Mutations in a nanobody designed against a Glaciimonas Hpt domain-containing protein

The target is an Hpt domain-containing protein from unclassified Glaciimonas, possibly represented here by a single domain.

Target sequence: MNEQRTPDANKDNELARLIISLGKEYAEILPAKFAQMHAALEQLKEALDKGELTGGGLKKNETITTLYFLLHSLSGSAGSFGFIALGKQAGLLEQQMQIYIADNAWSEKTLIDLSTGISTLEAFLPAIIMTKINPDGV

Starting nanobody, numbered sequentially along the chain: QVQLVESGGGLVQPGGRLRLSCAASGFTSPISFAQWYRQSPGTERELVAAISIDYGYTDYGDSVKGRFTISRDNAKTTVYLEMNSLKPEDTATYYCSASDYRGRYWGRGTQVTVSS

This is the structural model for those sequences.
Amino acid sequence: MNEQRTPDANKDNELARLIISLGKEYAEILPAKFAQMHAALEQLKEALDKGELTGGGLKKNETITTLYFLLHSLSGSAGSFGFIALGKQAGLLEQQMQIYIADNAWSEKTLIDLSTGISTLEAFLPAIIMTKINPDGV
Amino acid sequence: QVQLVESGGGLVQPGGRLRLSCAASGFTSPISFAQWYRQSPGTERELVAAISIDYGYTDYGDSVKGRFTISRDNAKTTVYLEMNSLKPEDTATYYCSASDYRGRYWGRGTQVTVSS
Repeated sequence: MNEQRTPDANKDNELARLIISLGKEYAEILPAKFAQMHAALEQLKEALDKGELTGGGLKKNETITTLYFLLHSLSGSAGSFGFIALGKQAGLLEQQMQIYIADNAWSEKTLIDLSTGISTLEAFLPAIIMTKINPDGV
Repeated sequence: QVQLVESGGGLVQPGGRLRLSCAASGFTSPISFAQWYRQSPGTERELVAAISIDYGYTDYGDSVKGRFTISRDNAKTTVYLEMNSLKPEDTATYYCSASDYRGRYWGRGTQVTVSS
């Protein structure tokens, strides 16, 4: 990350190094976040099977809220850490989930579509982890 | 309690092959992701390969791509690293790592030595 030796170049190099370091820390927590998304999906599938997602008796469902906030957080932050494609895809899935929430549209089909969307997000993860935003300090 | 146990390391000649195994036990929730790392004395740990456990997506470090293959068994309790065309530069302690929603866990490592 070292280029020209000017005051602005030195400041830019330090900022880039900080962003890379923060991106590595961000990438390292993603596996746990995806594990949380999978657990939430399993809980939603169980709730659907028990009839707890359909009908007028739905209280503010904490599992739906948790899953939405995981997607919202990913959508809002991934691009800032250099993971622009992940952030865009998370944003599309977040928008889709907003529609499901607003319409109370929970069914086998919508949960399958949501699961497929999360699988699409997870496909980025191995490359993100392996890219080593700053590989082994060479 | 969570345990990751690596096996399959050893001494091999350049161009040789090894298969590492990482047996996972004691997880109270599904693993989401697994990785192989390696470390030589005096260096930082290096990511070698990664796999998404549920969907099987993989990726590799540039120095091993095309030579190493990460995989897991059908029960998703064992992670493998098939190492082909081994070079002296591959000499390291290899560590398995796996993640669930609580965080990341590490094995003790297994030594791989590639020498004439």

Nothing here was tested in the laboratory, and all structures and effects on binding are computational predictions.

Variant 1. The mutation S52V replaces a CDR2 serine of the nanobody that lies against target E122 and forms a hydrogen bond with it. The change is predicted to weaken binding, and the starting design remains the running best. The variant cannot be placed reliably on the target, so its contacts are unknown. Valine has no hydroxyl to offer a carboxylate and branches close to the backbone, so it probably removes a polar partner from E122 while crowding it with methyl groups.

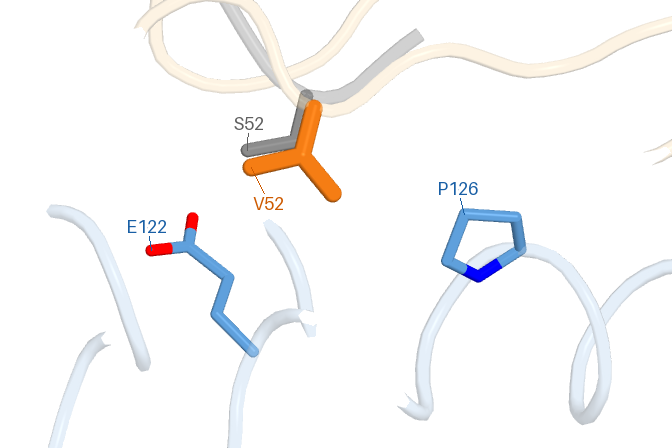
S52V beside target E122 and P126, with the old side chain in gray, the new one in orange and target residues in blue. These views use one predicted model apiece and draw its polar contacts as dashes; only those that persist from model to model count as bonds in the text.

Variant 2. Y55D alters a CDR2 tyrosine that rests against target H38, S119 and E122. This variant ranks lower than the starting design, and its binding mode is uncertain. Aspartate is too short to cover the same surface as an aromatic ring. It would also bring a negative charge near E122, so lost packing and repulsion may both contribute.

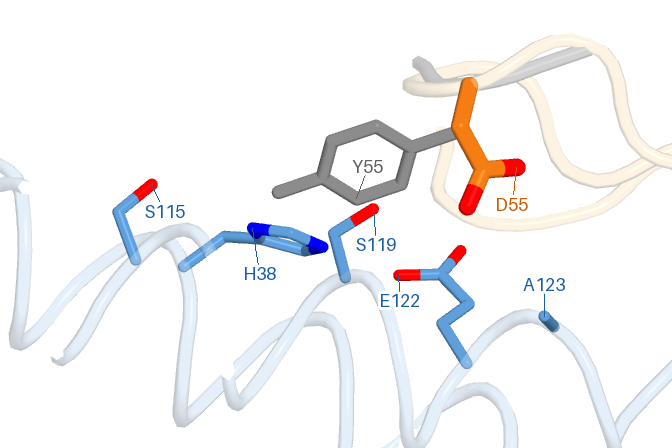
Y55D laid onto the earlier design's pose, with target H38, S115, S119, E122 and A123.

Variant 3. In D59G, the residue replaced is a CDR2 aspartate in contact with target P126, A127 and M130. The mutation is predicted to destabilize the complex and is not kept. No dependable arrangement of the two proteins emerges. Although aspartate is charged, its partners here are nonpolar, which suggests that it serves mainly to fill space. Glycine would leave that patch uncovered and could also loosen the nanobody backbone.

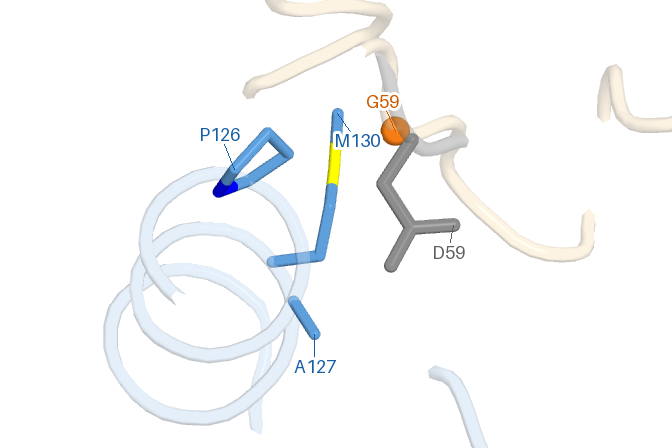
D59G with target P126, A127 and M130.

Variant 4. Y55S/Y101F changes the CDR2 tyrosine that meets target H38, S119 and E122, together with a CDR3 tyrosine that lies on target A35 and Q36. The pair is inferior by the score, leaving the starting design in place, and the modelled complex is too uncertain to interpret. Phenylalanine lacks only the hydroxyl of tyrosine, whereas serine lacks the whole ring. Loss of the ring at position 55 would agree with variant 2, but the effects of these mutations cannot be separated.

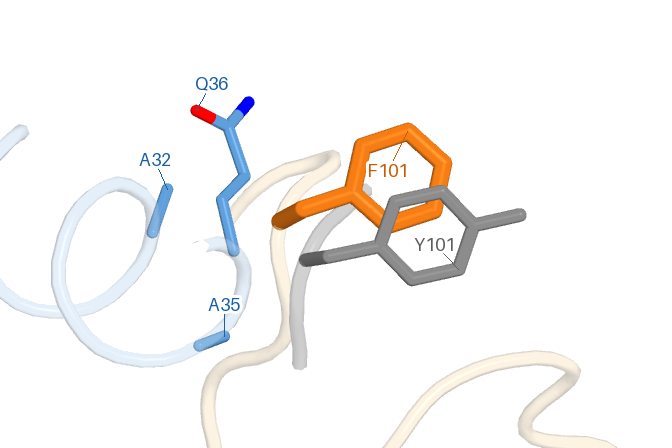
Y101F with target A32, A35 and Q36.

Variant 5. F33M/Y101V replaces two aromatic residues of the nanobody. F33 in CDR1 sits against a hydrophobic patch formed by target P31, L125, P126 and I129, and Y101 in CDR3 touches target A35 and Q36. Together the mutations are predicted to strengthen binding, and this variant becomes the running best, with both carried forward. M33 and V101 meet the same target residues as their predecessors, so the contacts alone do not explain the gain. Flexible methionine may adapt better to the patch, or compact valine may sit more easily against the helix. Neither is tested alone, so the credit belongs to the pair.

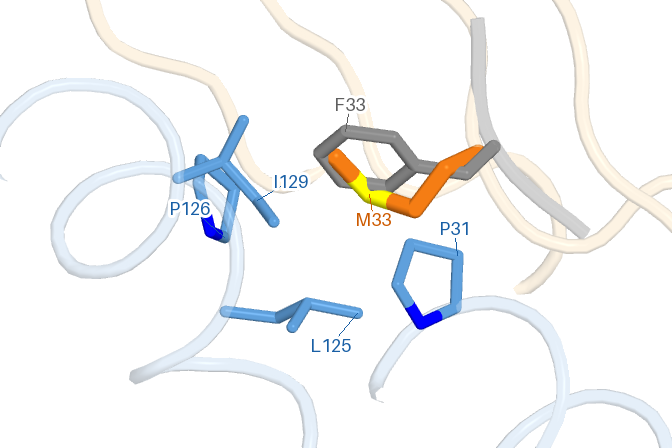
F33M with target P31, L125, P126 and I129.

Variant 6. S52V is now made in the F33M/Y101V background, where the serine still touches target E122 and forms a hydrogen bond with it. The variant ranks far lower than the running best and has no trustworthy position on the target. The same result in two backgrounds supports the inference that E122 favors a small hydrogen-bond donor at this position.

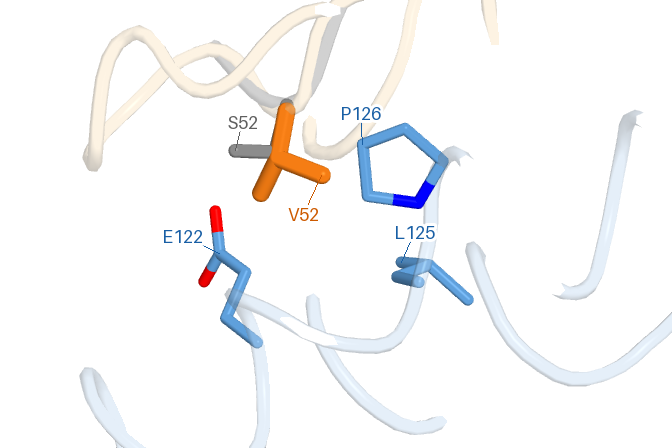
S52V laid onto the earlier design's pose, with target E122, L125 and P126.

Variant 7. D100S changes a CDR3 aspartate that only grazes target A32 and A35. A large weakening of binding is predicted, so D100 is retained. The variant's placement is unreliable, and such marginal contacts do not account for the loss. The aspartate may help hold CDR3 in shape, which would affect how neighboring V101 is presented to the target.

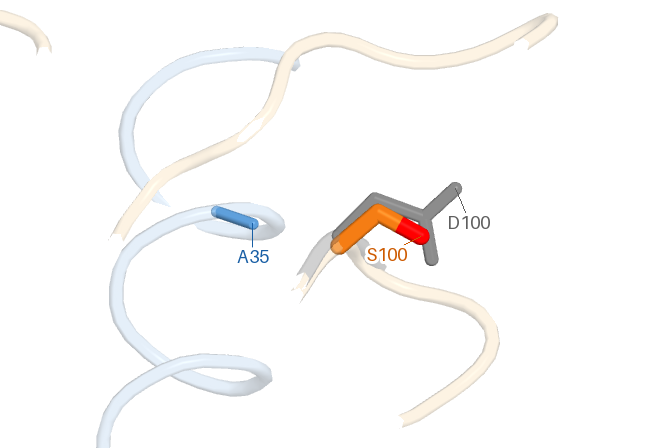
D100S with target A35.

Variant 8. Y55K/Y57T replaces both CDR2 tyrosines. Y55 covers target H38, S119 and E122, while Y57 forms a hydrogen bond to target S119 and lies along E122, A123 and P126. By the score, the variant is far inferior to the running best, and no well-defined complex is obtained. Lysine could in principle pair with E122, and threonine keeps a hydroxyl, but neither offers a broad, flat ring. The likely cost is lost coverage of the helix, although the share due to each mutation is unknown.

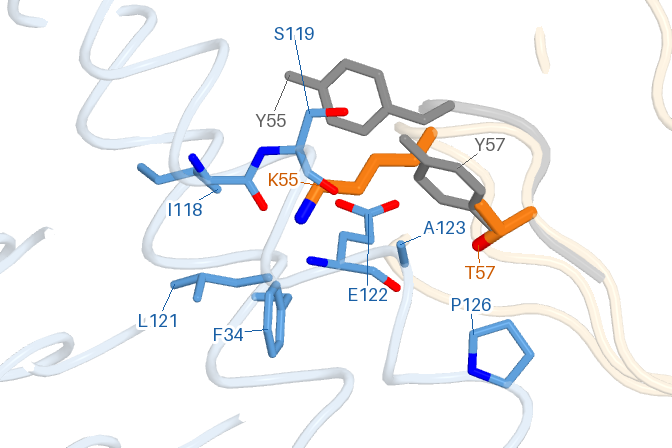
Y55K/Y57T laid onto the earlier design's pose, with nearby target residues including S119, E122, A123 and P126.

Variant 9. M33R/Y57V alters the CDR1 methionine on target P31, L125, P126 and I129, along with the CDR2 tyrosine that is hydrogen-bonded to target S119 and touches E122, A123 and P126. The combination is predicted to destabilize the complex greatly and is discarded. Its contacts cannot be assigned with confidence. Arginine would bring a charge into a nonpolar patch that accommodates phenylalanine or methionine, and valine can neither reach as far as tyrosine nor supply its hydrogen bond. Either change could explain the result.

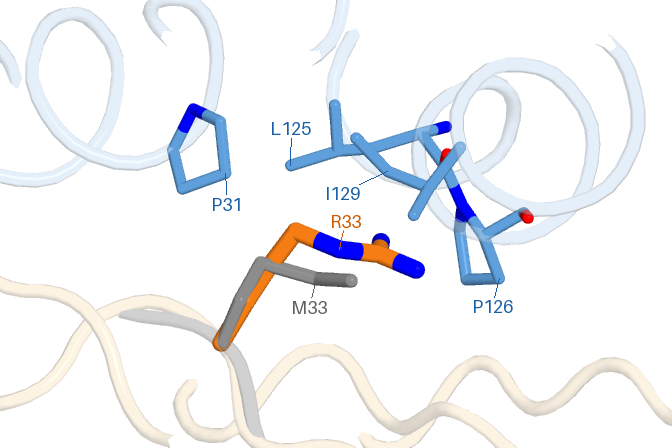
M33R laid onto the earlier design's pose, with target P31, L125, P126 and I129.

Variant 10. S99M lengthens a CDR3 serine that rests on target P31. The variant ranks lower, and the running best is unchanged. In the modelled complex, M99 keeps the contact with P31 and also reaches target E28. Elsewhere, nanobody S32 gains packing against P31, and nanobody R104 forms a salt bridge with E28. These added contacts do not explain the decline. The larger side chain may strain the loop or hinder hydration of E28, and the result shows that a more extensive interface need not rank higher.

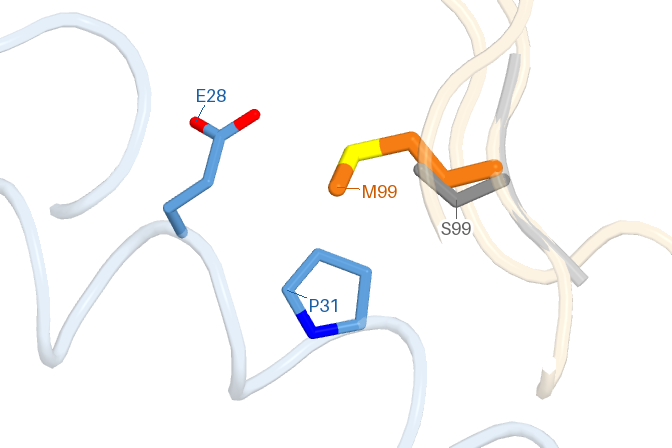
S99M with target E28 and P31.

Variant 11. G103L adds a side chain to a CDR3 glycine that makes only glancing contact with target A32. Binding is predicted to weaken sharply, and the glycine stays. The model does not settle on a reliable complex. With so little direct contact at stake, the cause may lie within the nanobody, since glycine permits backbone angles that are unfavorable for other residues and CDR3 may need them to turn.

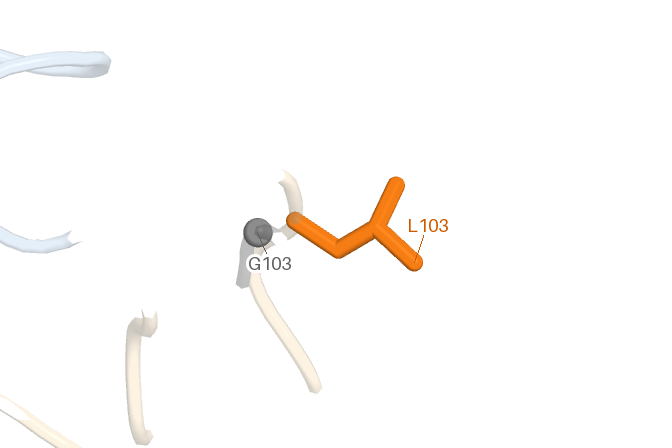
G103L laid onto the earlier design's pose, with no target residue close enough to be drawn.

Variant 12. A50P/V101L changes a CDR2 alanine that touches target P126 and the CDR3 valine that lies on target A35 and Q36. This variant ranks far below the running best, and its orientation on the target is uncertain. Proline removes a backbone hydrogen-bond donor and could distort the strand leading to S52. Leucine may fit differently from valine, although size alone is a weak explanation because tyrosine occupies position 101 in the starting complex. Proline is the more plausible cause, but it is not tested alone.

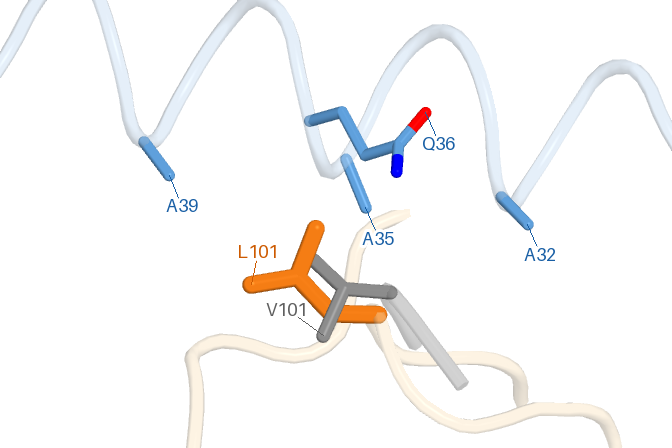
V101L with target A32, A35, Q36 and A39.

Variant 13. G103E places a glutamate at the CDR3 glycine that lightly brushes target A32. The variant is far inferior by the score and is not kept, and again no credible binding mode is found. A nonpolar and a charged replacement thus give similar outcomes. This points to a need for glycine itself, probably for the loop's conformation, more than to a mismatch in side-chain chemistry.

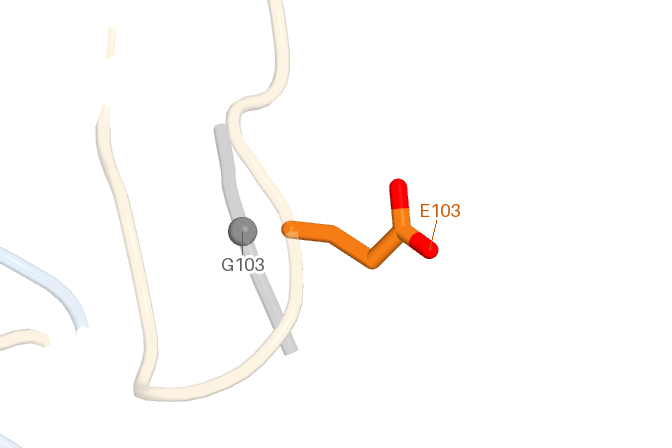
G103E laid onto the earlier design's pose, with no target residue close enough to be drawn.

Variant 14. R104K exchanges one basic residue for another in CDR3, where the arginine only just reaches target E28 and I133. Strong destabilization of the complex is predicted, so R104 is retained. The variant's contacts are unresolved, and the arginine's faint ones do not explain so large an effect. Charge alone appears insufficient. The guanidinium group reaches farther than lysine's amine and can donate hydrogen bonds over a wider span, which may matter for engaging E28, as in variant 10, or for supporting the loop.

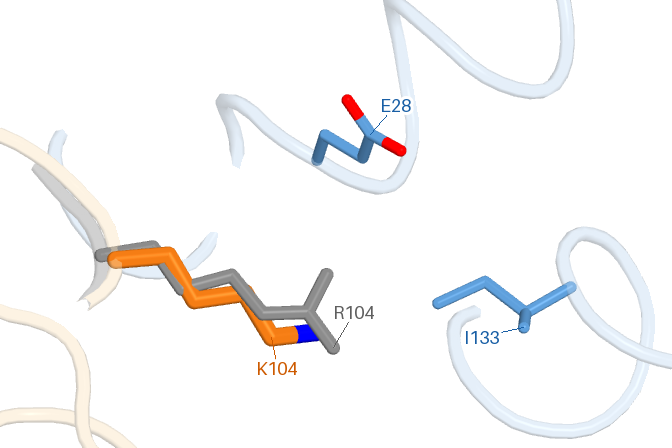
R104K laid onto the earlier design's pose, with target E28 and I133.

Variant 15. D54R reverses the charge of a CDR2 aspartate that forms a hydrogen bond to target H38 and lies close to the similarly charged target E122. The mutation is predicted to strengthen binding greatly, and the variant becomes the running best. R54 also forms a hydrogen bond to H38 and now lies against it, while nanobody R104 gains a salt bridge with target E28. Relief of repulsion from E122 and better packing on H38 are the likely reasons, as R54 forms no salt bridge with E122. The R104 salt bridge may help, but it also appears in the lower-ranked variant 10.

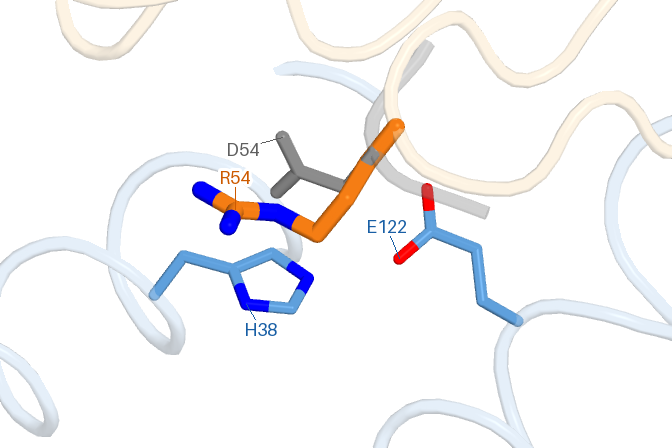
D54R with target H38 and E122.

The best design overall is variant 15, which carries F33M/D54R/Y101V. It ranks far higher than the starting design, and its interface is predicted with confidence.

Final nanobody sequence: QVQLVESGGGLVQPGGRLRLSCAASGFTSPISMAQWYRQSPGTERELVAAISIRYGYTDYGDSVKGRFTISRDNAKTTVYLEMNSLKPEDTATYYCSASDVRGRYWGRGTQVTVSS

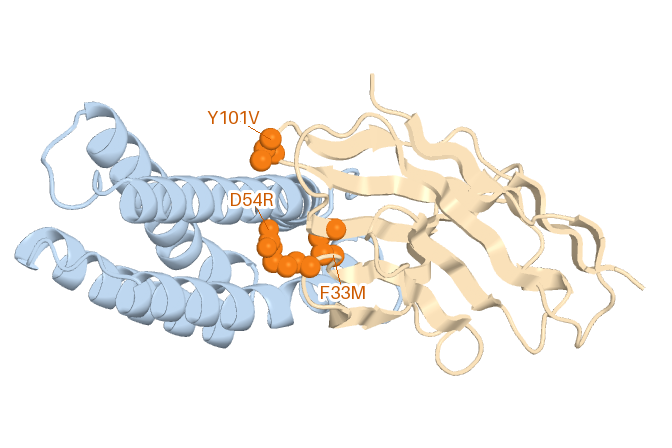
The whole final complex, with the target in pale blue, the nanobody in pale orange and the side chains that differ from the start as orange spheres.

The predictions favor a binder that covers the nonpolar center of this largely helical site and complements its acidic residues. Target P31, L125, P126 and I129 suit a hydrophobic side chain at nanobody position 33, with methionine there preferred in combination with valine at 101, which lies on target A35 and Q36. Nanobody A50 and D59 add cover around target P126. Framework residues Y37 and L47 extend the interface over target I129, M130 and I133, although neither is varied here.

Around target H38, S119 and E122, the predictions favor a small hydrogen-bond donor at nanobody position 52, arginine in place of aspartate at 54, and tyrosines at 55 and 57, the latter tested only in paired mutations. In CDR3, they favor keeping the small S99, along with D100, G103 and the R104 that pairs with target E28. Changes to avoid are negative charge near target E122, loss of the CDR2 rings or of the side chain at 59, and probably charge at 33 or proline at 50. Lightly contacting CDR3 residues also call for caution, since replacing them is predicted to weaken binding greatly.